# Side-chain replacements in a minibinder for lithostathine-1-beta-like

Target, lithostathine-1-beta-like from Saccostrea cucullata: MQTKLLFSIGIVFGLSTLTNSKKVCEAGWVPYGDYCYYFSKAIRTFNDAVPSCYGVSAVLVEPNTIAEERWMLLQSVVRGIKNIWIGVTDLLENHTFVYISNGNNVQEAYNNWDKGQPDPGNTEHCVALADEYKGWHDYSCGQKFHFVCKKPKN

Starting design, a 63-residue minibinder: VLTRAEKRKEIRALRKLLRLALDEYGVDPEYRPPIGSIIKSINADLKRLYEELPDDDDDDDDD

Backbone model:
Amino acid sequence: MQTKLLFSIGIVFGLSTLTNSKKVCEAGWVPYGDYCYYFSKAIRTFNDAVPSCYGVSAVLVEPNTIAEERWMLLQSVVRGIKNIWIGVTDLLENHTFVYISNGNNVQEAYNNWDKGQPDPGNTEHCVALADEYKGWHDYSCGQKFHFVCKKPKN
Amino acid sequence: VLTRAEKRKEIRALRKLLRLALDEYGVDPEYRPPIGSIIKSINADLKRLYEELPDDDDDDDDD
């Protein structure tokens, strides 16, 4: 019995009226879970990547789980992207890495530092994912990498 | 530290991602080496998460 489409006034509208409760991502954004992700085409310094995401009503991505992080890396690789900035830095207090969105110390939250990371030096204050590593590495904030913006599904 | 329910949710997400990565592995030879590295990382994550779960986990099942 196929009454749900025939019963709905949506025969004329098709899928638009009855199925419009589904949250989607705008063109150019990639859905994952409850969020939309934009993988930048431009490369930018960390300090330029952050406001670039705010400019599109999103934030520079802060990975929340290992599955999200691995998914972002897969999506980056298939786009030919080797490095992506994430929203983690120790610019406010050297050797204290925090999420830029809330200031929480990553040691008290999700983190995925690669072995031997962060670098103990004083010149690498920003964090990126790279296709050659299993986890987070810190880099000079003046490096130009791709970046990923994240916002909730509409 | 993830709860048991959170670990099960992660395992399901990683298993879905592993299938996607395996499908992508066969598509473009240019990206095969870095996709292979991602597959290895996902398998290591899954192994670690399975080892962290109790052998008897009848307390809560995550549907």

The site centres on a target helix running from Ile66 through Val78, with a largely nonpolar face interrupted by Arg70. The binder lays two helices and their connecting loop against it. On the first helix, Glu10 hydrogen-bonds to target Thr65 and the Ala67 backbone, while Leu14, Leu17, Leu20, Ala21 and Glu24 follow the face toward target Val78. Loop residue Tyr31 covers the far end. The second helix returns along target Val77, Leu74 and Leu73, and its Asp45 forms a salt bridge with target Arg70.

All structures and binding outcomes described here are computed rather than measured. Each trial modifies the working design, the best one so far, and is compared with it.

## Trial 1: L17V

The L17V variant, set against the starting design, is predicted to be a far stronger binder. On the first helix, Val17 touches target Arg70 and Trp71, just as leucine does. Binder Glu10 shifts, leaving target Thr65 to touch Ile66 and hydrogen-bond to its backbone. The shorter side chain may let the helix settle more snugly. This variant becomes the working design.

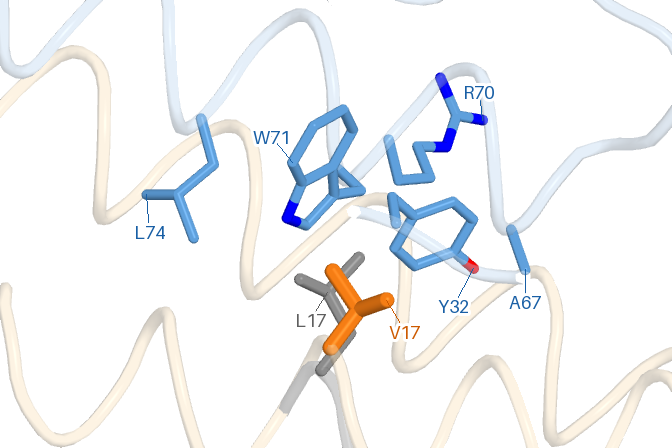
L17V near target Ala67, Arg70, Trp71 and Leu74, with the old side chain in gray, the new one in orange and target residues in blue. Throughout, dashed lines are the polar contacts of just the one model drawn; only those that persist from model to model count as bonds in the text.

## Trial 2: V27E

Once V27E is introduced, the binder becomes weaker in the prediction. Neither valine nor glutamate makes steady contact with the target from this position late in the first helix, so the contacts do not explain the loss. Val27 stays for now.

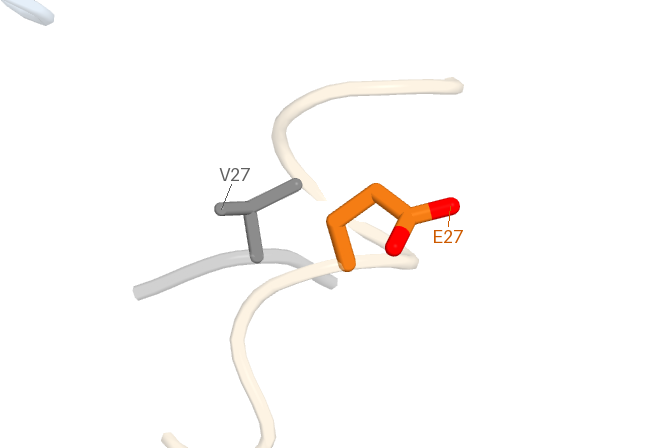
V27E, with no target residue close enough to be drawn.

## Trial 3: A13K+Y31Q+P34A

A13K+Y31Q+P34A leaves predicted binding essentially unchanged. Lys13 rests against target Ala67, which alanine only grazes. Gln31 gives up the tyrosine's contact with target Gly80 but hydrogen-bonds to the backbone of Val77 and Val78. Ala34, like proline, meets target Val77 and Asp131. The replacements may each be tolerated or may offset one another, and none is kept.

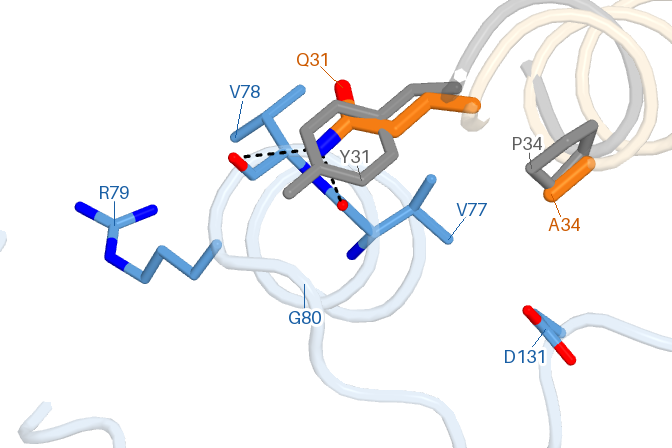
Y31Q and P34A near target Val77, Val78, Gly80 and Asp131.

## Trial 4: L14N

L14N in the binder is expected to lower affinity sharply. Leu14, on the first helix, lies against target Ile66 and Ala67, whereas Asn14 only brushes Ala67 and Arg70. A short polar amide probably cannot cover this nonpolar patch as leucine does. Leu14 is retained.

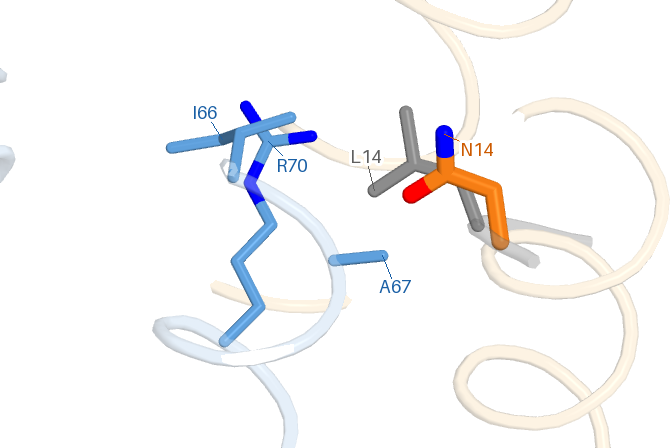
L14N near target Ile66, Ala67 and Arg70.

## Trial 5: A13F

Predicted binding under A13F is impaired. Alanine at this first-helix position makes only glancing contact with target Tyr32 and Ala67, and phenylalanine does no more. The ring adds nonpolar bulk with no apparent return, though the contacts show no specific cause for the loss. Ala13 remains.

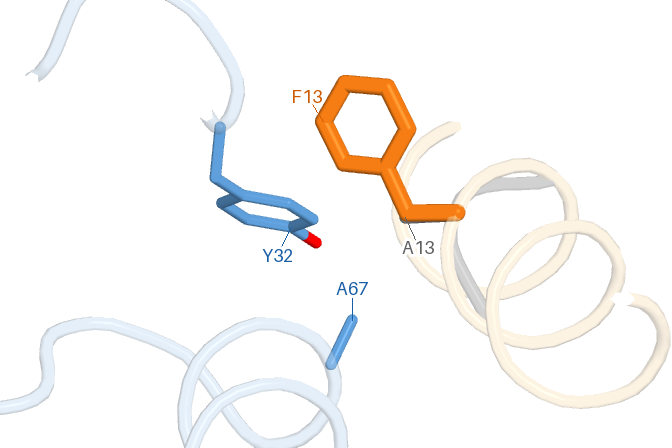
A13F near target Tyr32 and Ala67.

## Trial 6: A13V+P34W+D45F

The A13V+P34W+D45F variant is predicted to be a much weaker binder than the working design. It has no reliable placement on the target, so its contacts cannot be read. Phe45 cannot form the aspartate's salt bridge with target Arg70, and Trp34 may be too large for the proline's place beside target Val77 and Asp131. Neither effect is separated from that of Val13, and the variant is dropped.

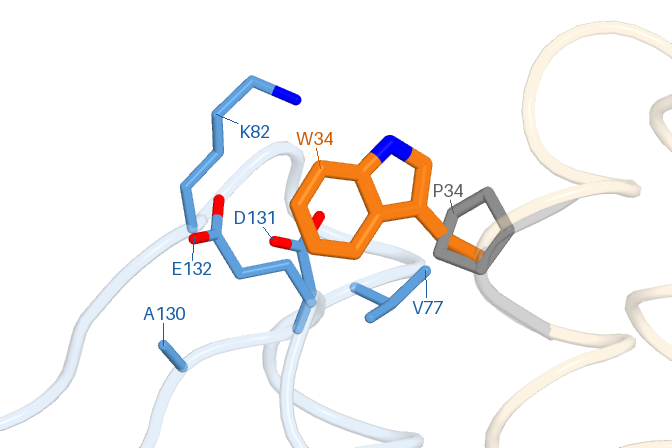
P34W near target Val77, Lys82, Asp131 and Glu132, with the variant laid onto the earlier design's pose.

## Trial 7: I35Y

Once I35Y is introduced, the modelled binder becomes far weaker. Ile35, on the second helix, touches target Leu74, and tyrosine extends to Val77 and Val78 as well. Elsewhere some contacts form, but binder Glu24 loses target Val78 and binder Tyr31 loses target Gly80. The larger ring plausibly gains its reach by crowding its neighbours. Ile35 stays.

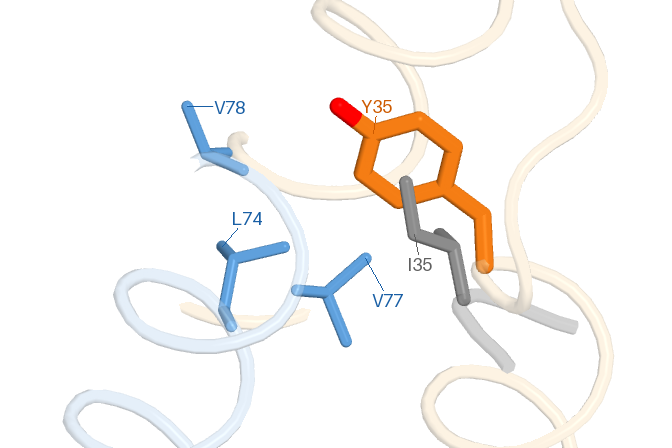
I35Y near target Leu74, Val77 and Val78.

## Trial 8: E24Y+V27E+D28L

E24Y+V27E+D28L strengthens predicted binding to the target. Glu24 touches only target Val78, whereas Tyr24 spans Leu74 and Val78 and hydrogen-bonds to Gln75. In the loop, Leu28 reaches target Val78, where aspartate has no steady contact. Glu27 stays clear of the target. Binder Leu20 and Ile35 also gain contact with target Leu74 and Val78, respectively, while binder Tyr31 loses Val77.

Exchanging acidic side chains for ones that can cover a nonpolar surface is a reasonable explanation. Because V27E alone is unfavorable, the gain probably comes from positions 24 and 28, although this trial cannot divide it between them. All three replacements enter the working design.

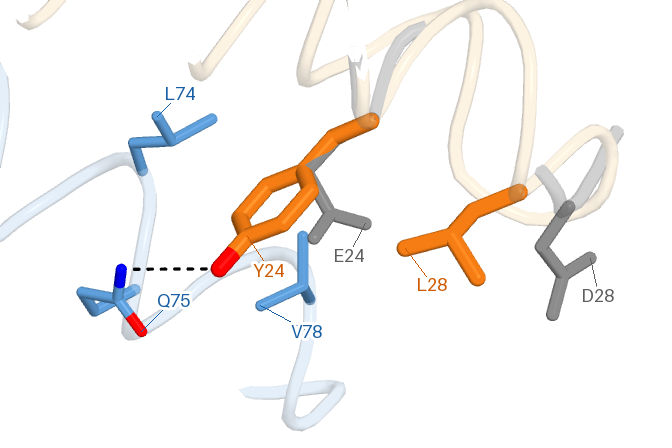
E24Y and D28L near target Leu74, Gln75 and Val78.

## Trial 9: E10L

E10L in the binder is expected to reduce affinity severely, and the variant has no dependable docked position. Glu10 hydrogen-bonds to the backbone of target Ile66 and Ala67 at the start of the target helix, where exposed amide groups typically welcome a carboxylate. Leucine cannot accept such bonds, which suggests that Glu10 anchors this end of the interface. Glu10 is retained.

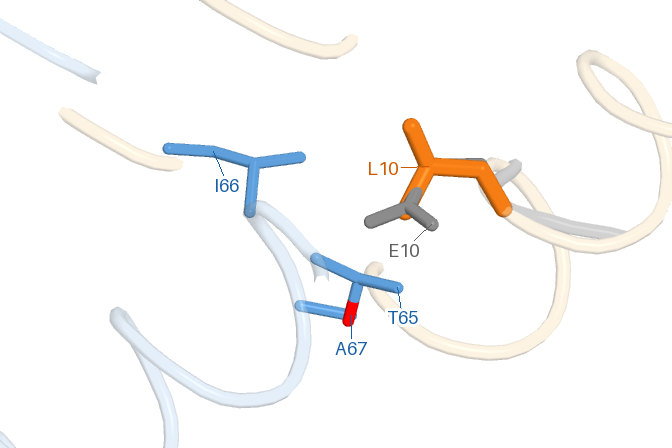
E10L near target Thr65, Ile66 and Ala67, with the variant laid onto the earlier design's pose.

## Trial 10: E10F+L20V+D45Q

Predicted binding under E10F+L20V+D45Q is greatly impaired, and the binder's placement is uncertain. Phe10 cannot make the glutamate's backbone hydrogen bonds, Val20 shortens a side chain that reaches target Leu74, and Gln45 removes the charge paired with target Arg70. Given the E10L result, losing Glu10 could be sufficient, but the other replacements may contribute. None is carried forward.

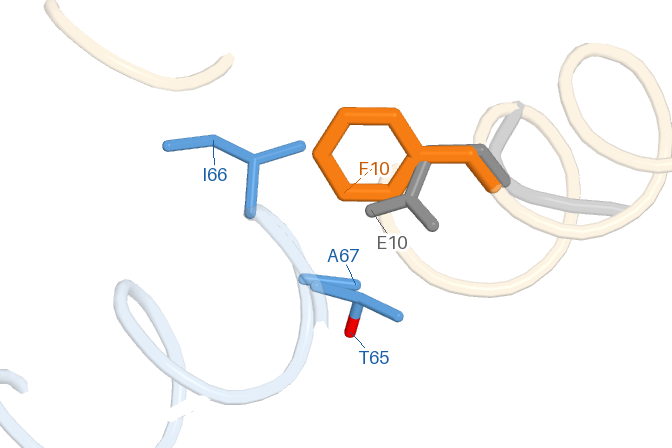
E10F near target Thr65, Ile66 and Ala67, with the variant laid onto the earlier design's pose.

## Trial 11: A13M+L28I+D45W

Against the working design, the A13M+L28I+D45W variant is computed to be a far weaker binder. No trustworthy arrangement of the complex emerges. Met13 enlarges a marginal position, Ile28 reshapes the side chain facing target Val78, and Trp45 rules out the salt bridge with target Arg70. As in the earlier trials that replace Asp45, the accompanying replacements prevent a firm attribution. The working design stands.

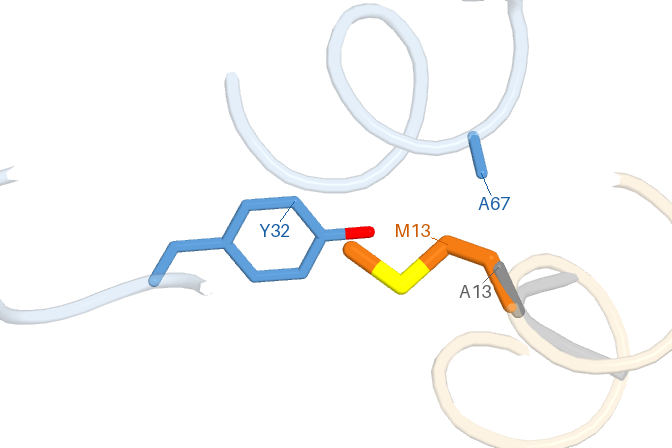
A13M near target Tyr32 and Ala67, with the variant laid onto the earlier design's pose.

## Trial 12: L28I

Once L28I is introduced alone, the modelled binder is neither tighter nor weaker. Isoleucine and leucine both touch target Val78, so this loop position appears to accept either shape. That points to A13M, D45W or the combination as the source of the previous trial's loss. Leu28 stays.

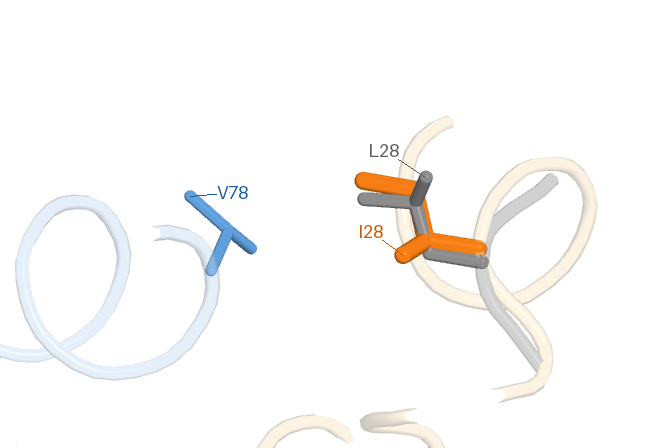
L28I beside target Val78.

## Trial 13: I38E

I38E weakens predicted binding to the target. From the second helix, Ile38 covers target Leu73, Leu74 and Val77, while Glu38 keeps only Leu73. Binder Tyr31 also loses target Gly80. A carboxylate is probably a poor match for this nonpolar cluster, and it would be costly to strip of water there. Ile38 is retained.

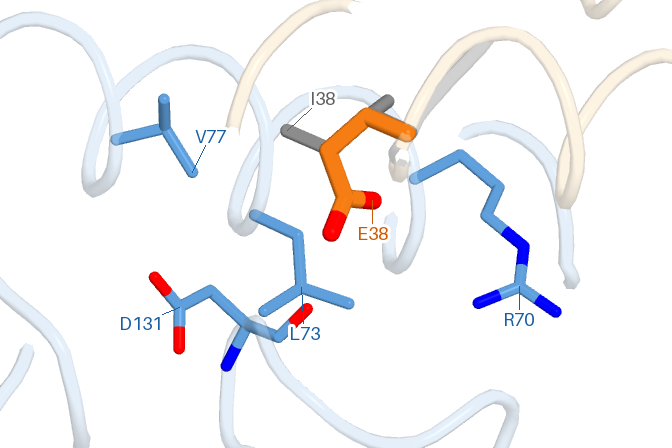
I38E near target Arg70, Leu73, Val77 and Asp131, with the old binder laid onto the new pose.

## Trial 14: Y24I

Y24I in the binder is expected to lower affinity. Ile24 keeps target Val78 but loses both the contact with Leu74 and the hydrogen bond to Gln75, and nearby binder contacts rearrange around target Val77. Nonpolar character alone seems insufficient here, with the tyrosine's reach, its hydroxyl or both contributing. Tyr24 remains.

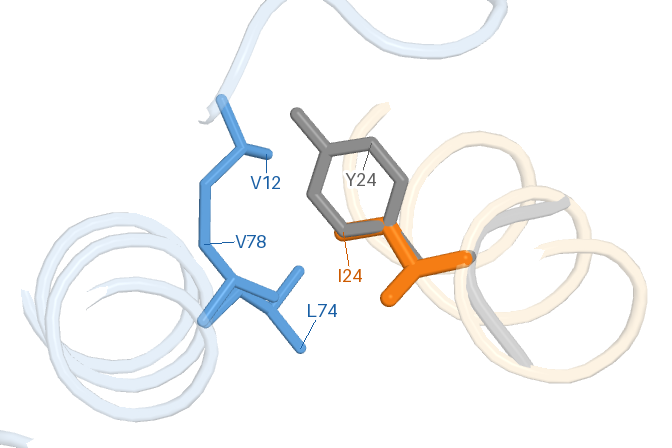
Y24I near target Leu74 and Val78, with the old binder laid onto the new pose.

## Trial 15: L14Y+Y31R+S41N

Modelled binding under L14Y+Y31R+S41N is heavily impaired. Tyr14 still meets target Ile66 and Ala67, and Asn41, like serine, touches target Arg70. Arg31 keeps target Val78 and Gly80 and adds hydrogen bonds to the backbone of Val77 and Val78. However, the unchanged binder Glu10 loses its hold on target Ile66 and Ala67. The bulky Tyr14, one helical turn away, may displace it, though no variant isolates this. The set is discarded.

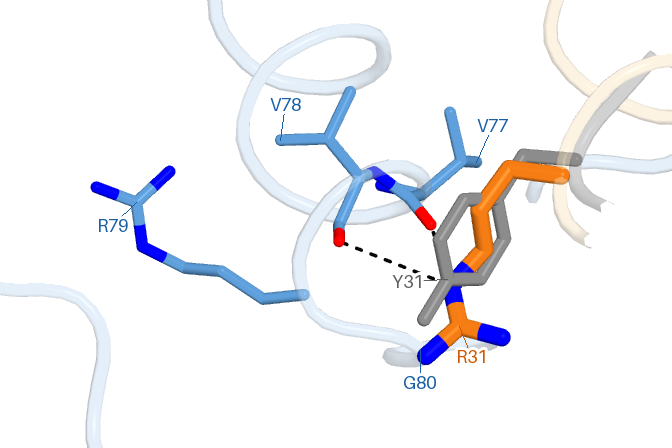
Y31R near target Val77, Val78, Arg79 and Gly80.

## Trial 16: L14I+Y24F+S41Q

The L14I+Y24F+S41Q variant is a weaker predicted binder than the working design. Ile14 preserves the contacts with target Ile66 and Ala67. Gln41 adds hydrogen bonds to target Arg70 and the Tyr133 backbone, and reaches Lys134. Phe24 still spans target Leu74 and Val78 but cannot hydrogen-bond to Gln75. The result is consistent with a role for the tyrosine hydroxyl, although either of the other replacements could be responsible. None is kept.

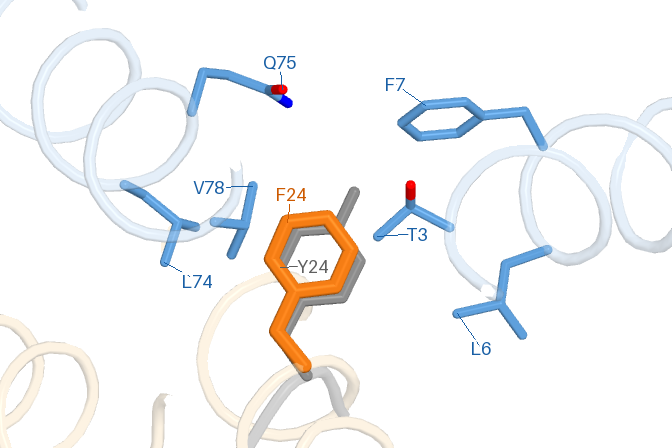
Y24F near target Leu74, Gln75 and Val78, with the old binder laid onto the new pose.

## Trial 17: A13Y+A21L+I42Q

Once A13Y+A21L+I42Q is introduced, the binder is predicted to become much weaker. Its position on the target is unresolved. Ala21 already touches target Leu74, so leucine may not fit there. Gln42 puts a polar group where isoleucine lies against target Arg70, and Tyr13 adds a ring at the edge of the site. The working design is unchanged.

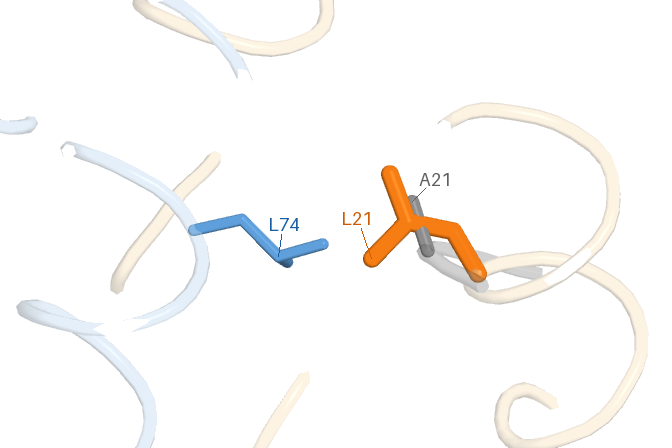
A21L beside target Leu74, with the variant laid onto the earlier design's pose.

## Trial 18: A13Y

A13Y alone weakens computed binding to the target. Like alanine and phenylalanine, tyrosine only skims target Tyr32 and Ala67, so the contacts again leave the loss unexplained. The decline is milder than in the previous trial, suggesting that A21L, I42Q or both add to the damage there. Ala13 stays.

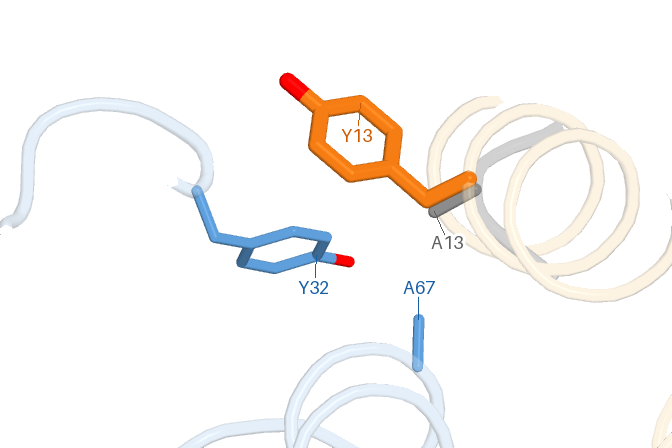
A13Y near target Tyr32 and Ala67.

## The final design

The best design is that of trial 8, which carries L17V+E24Y+V27E+D28L. It is predicted to bind far more strongly than the starting design, and its interface is modelled with confidence.

Final sequence: VLTRAEKRKEIRALRKVLRLALDYYGELPEYRPPIGSIIKSINADLKRLYEELPDDDDDDDDD

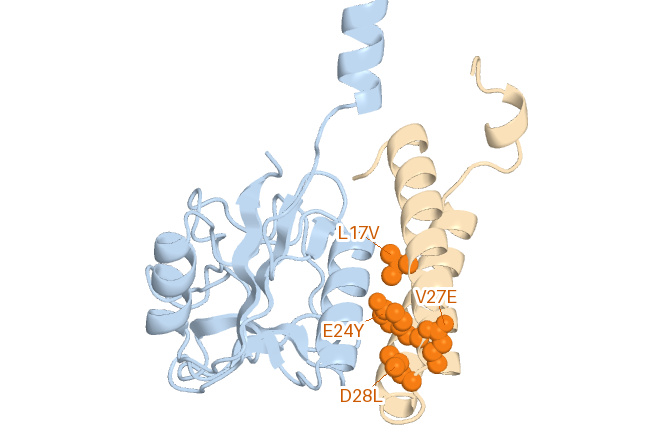
The final complex, with the target in pale blue, the binder in pale orange and the side chains that differ from the start as orange spheres.

## What the predictions favor

The predictions favor closely fitted nonpolar side chains along the target helix, with polar partners at specific points. At the helix's start, binder Glu10 bonds to the backbone of target Ile66 and Ala67, and Leu14 covers the same residues. Against target Arg70 and Trp71, valine is preferred to leucine at binder position 17. Binder Ile35 and Ile38 suit the nonpolar stretch from target Leu73 to Val78. At the far end, binder Tyr24 combines coverage of target Leu74 and Val78 with a hydrogen bond to Gln75, and either leucine or isoleucine serves at position 28.

Keeping binder Asp45 opposite target Arg70, a small residue at position 21 and isoleucine at 42 appears prudent, though these are only varied in combination. The predictions disfavor a nonpolar residue at binder position 10, asparagine at 14, glutamate at 38, and aromatic rings at 13 or 35. Additional contacts do not by themselves improve predicted binding, particularly when established ones are lost.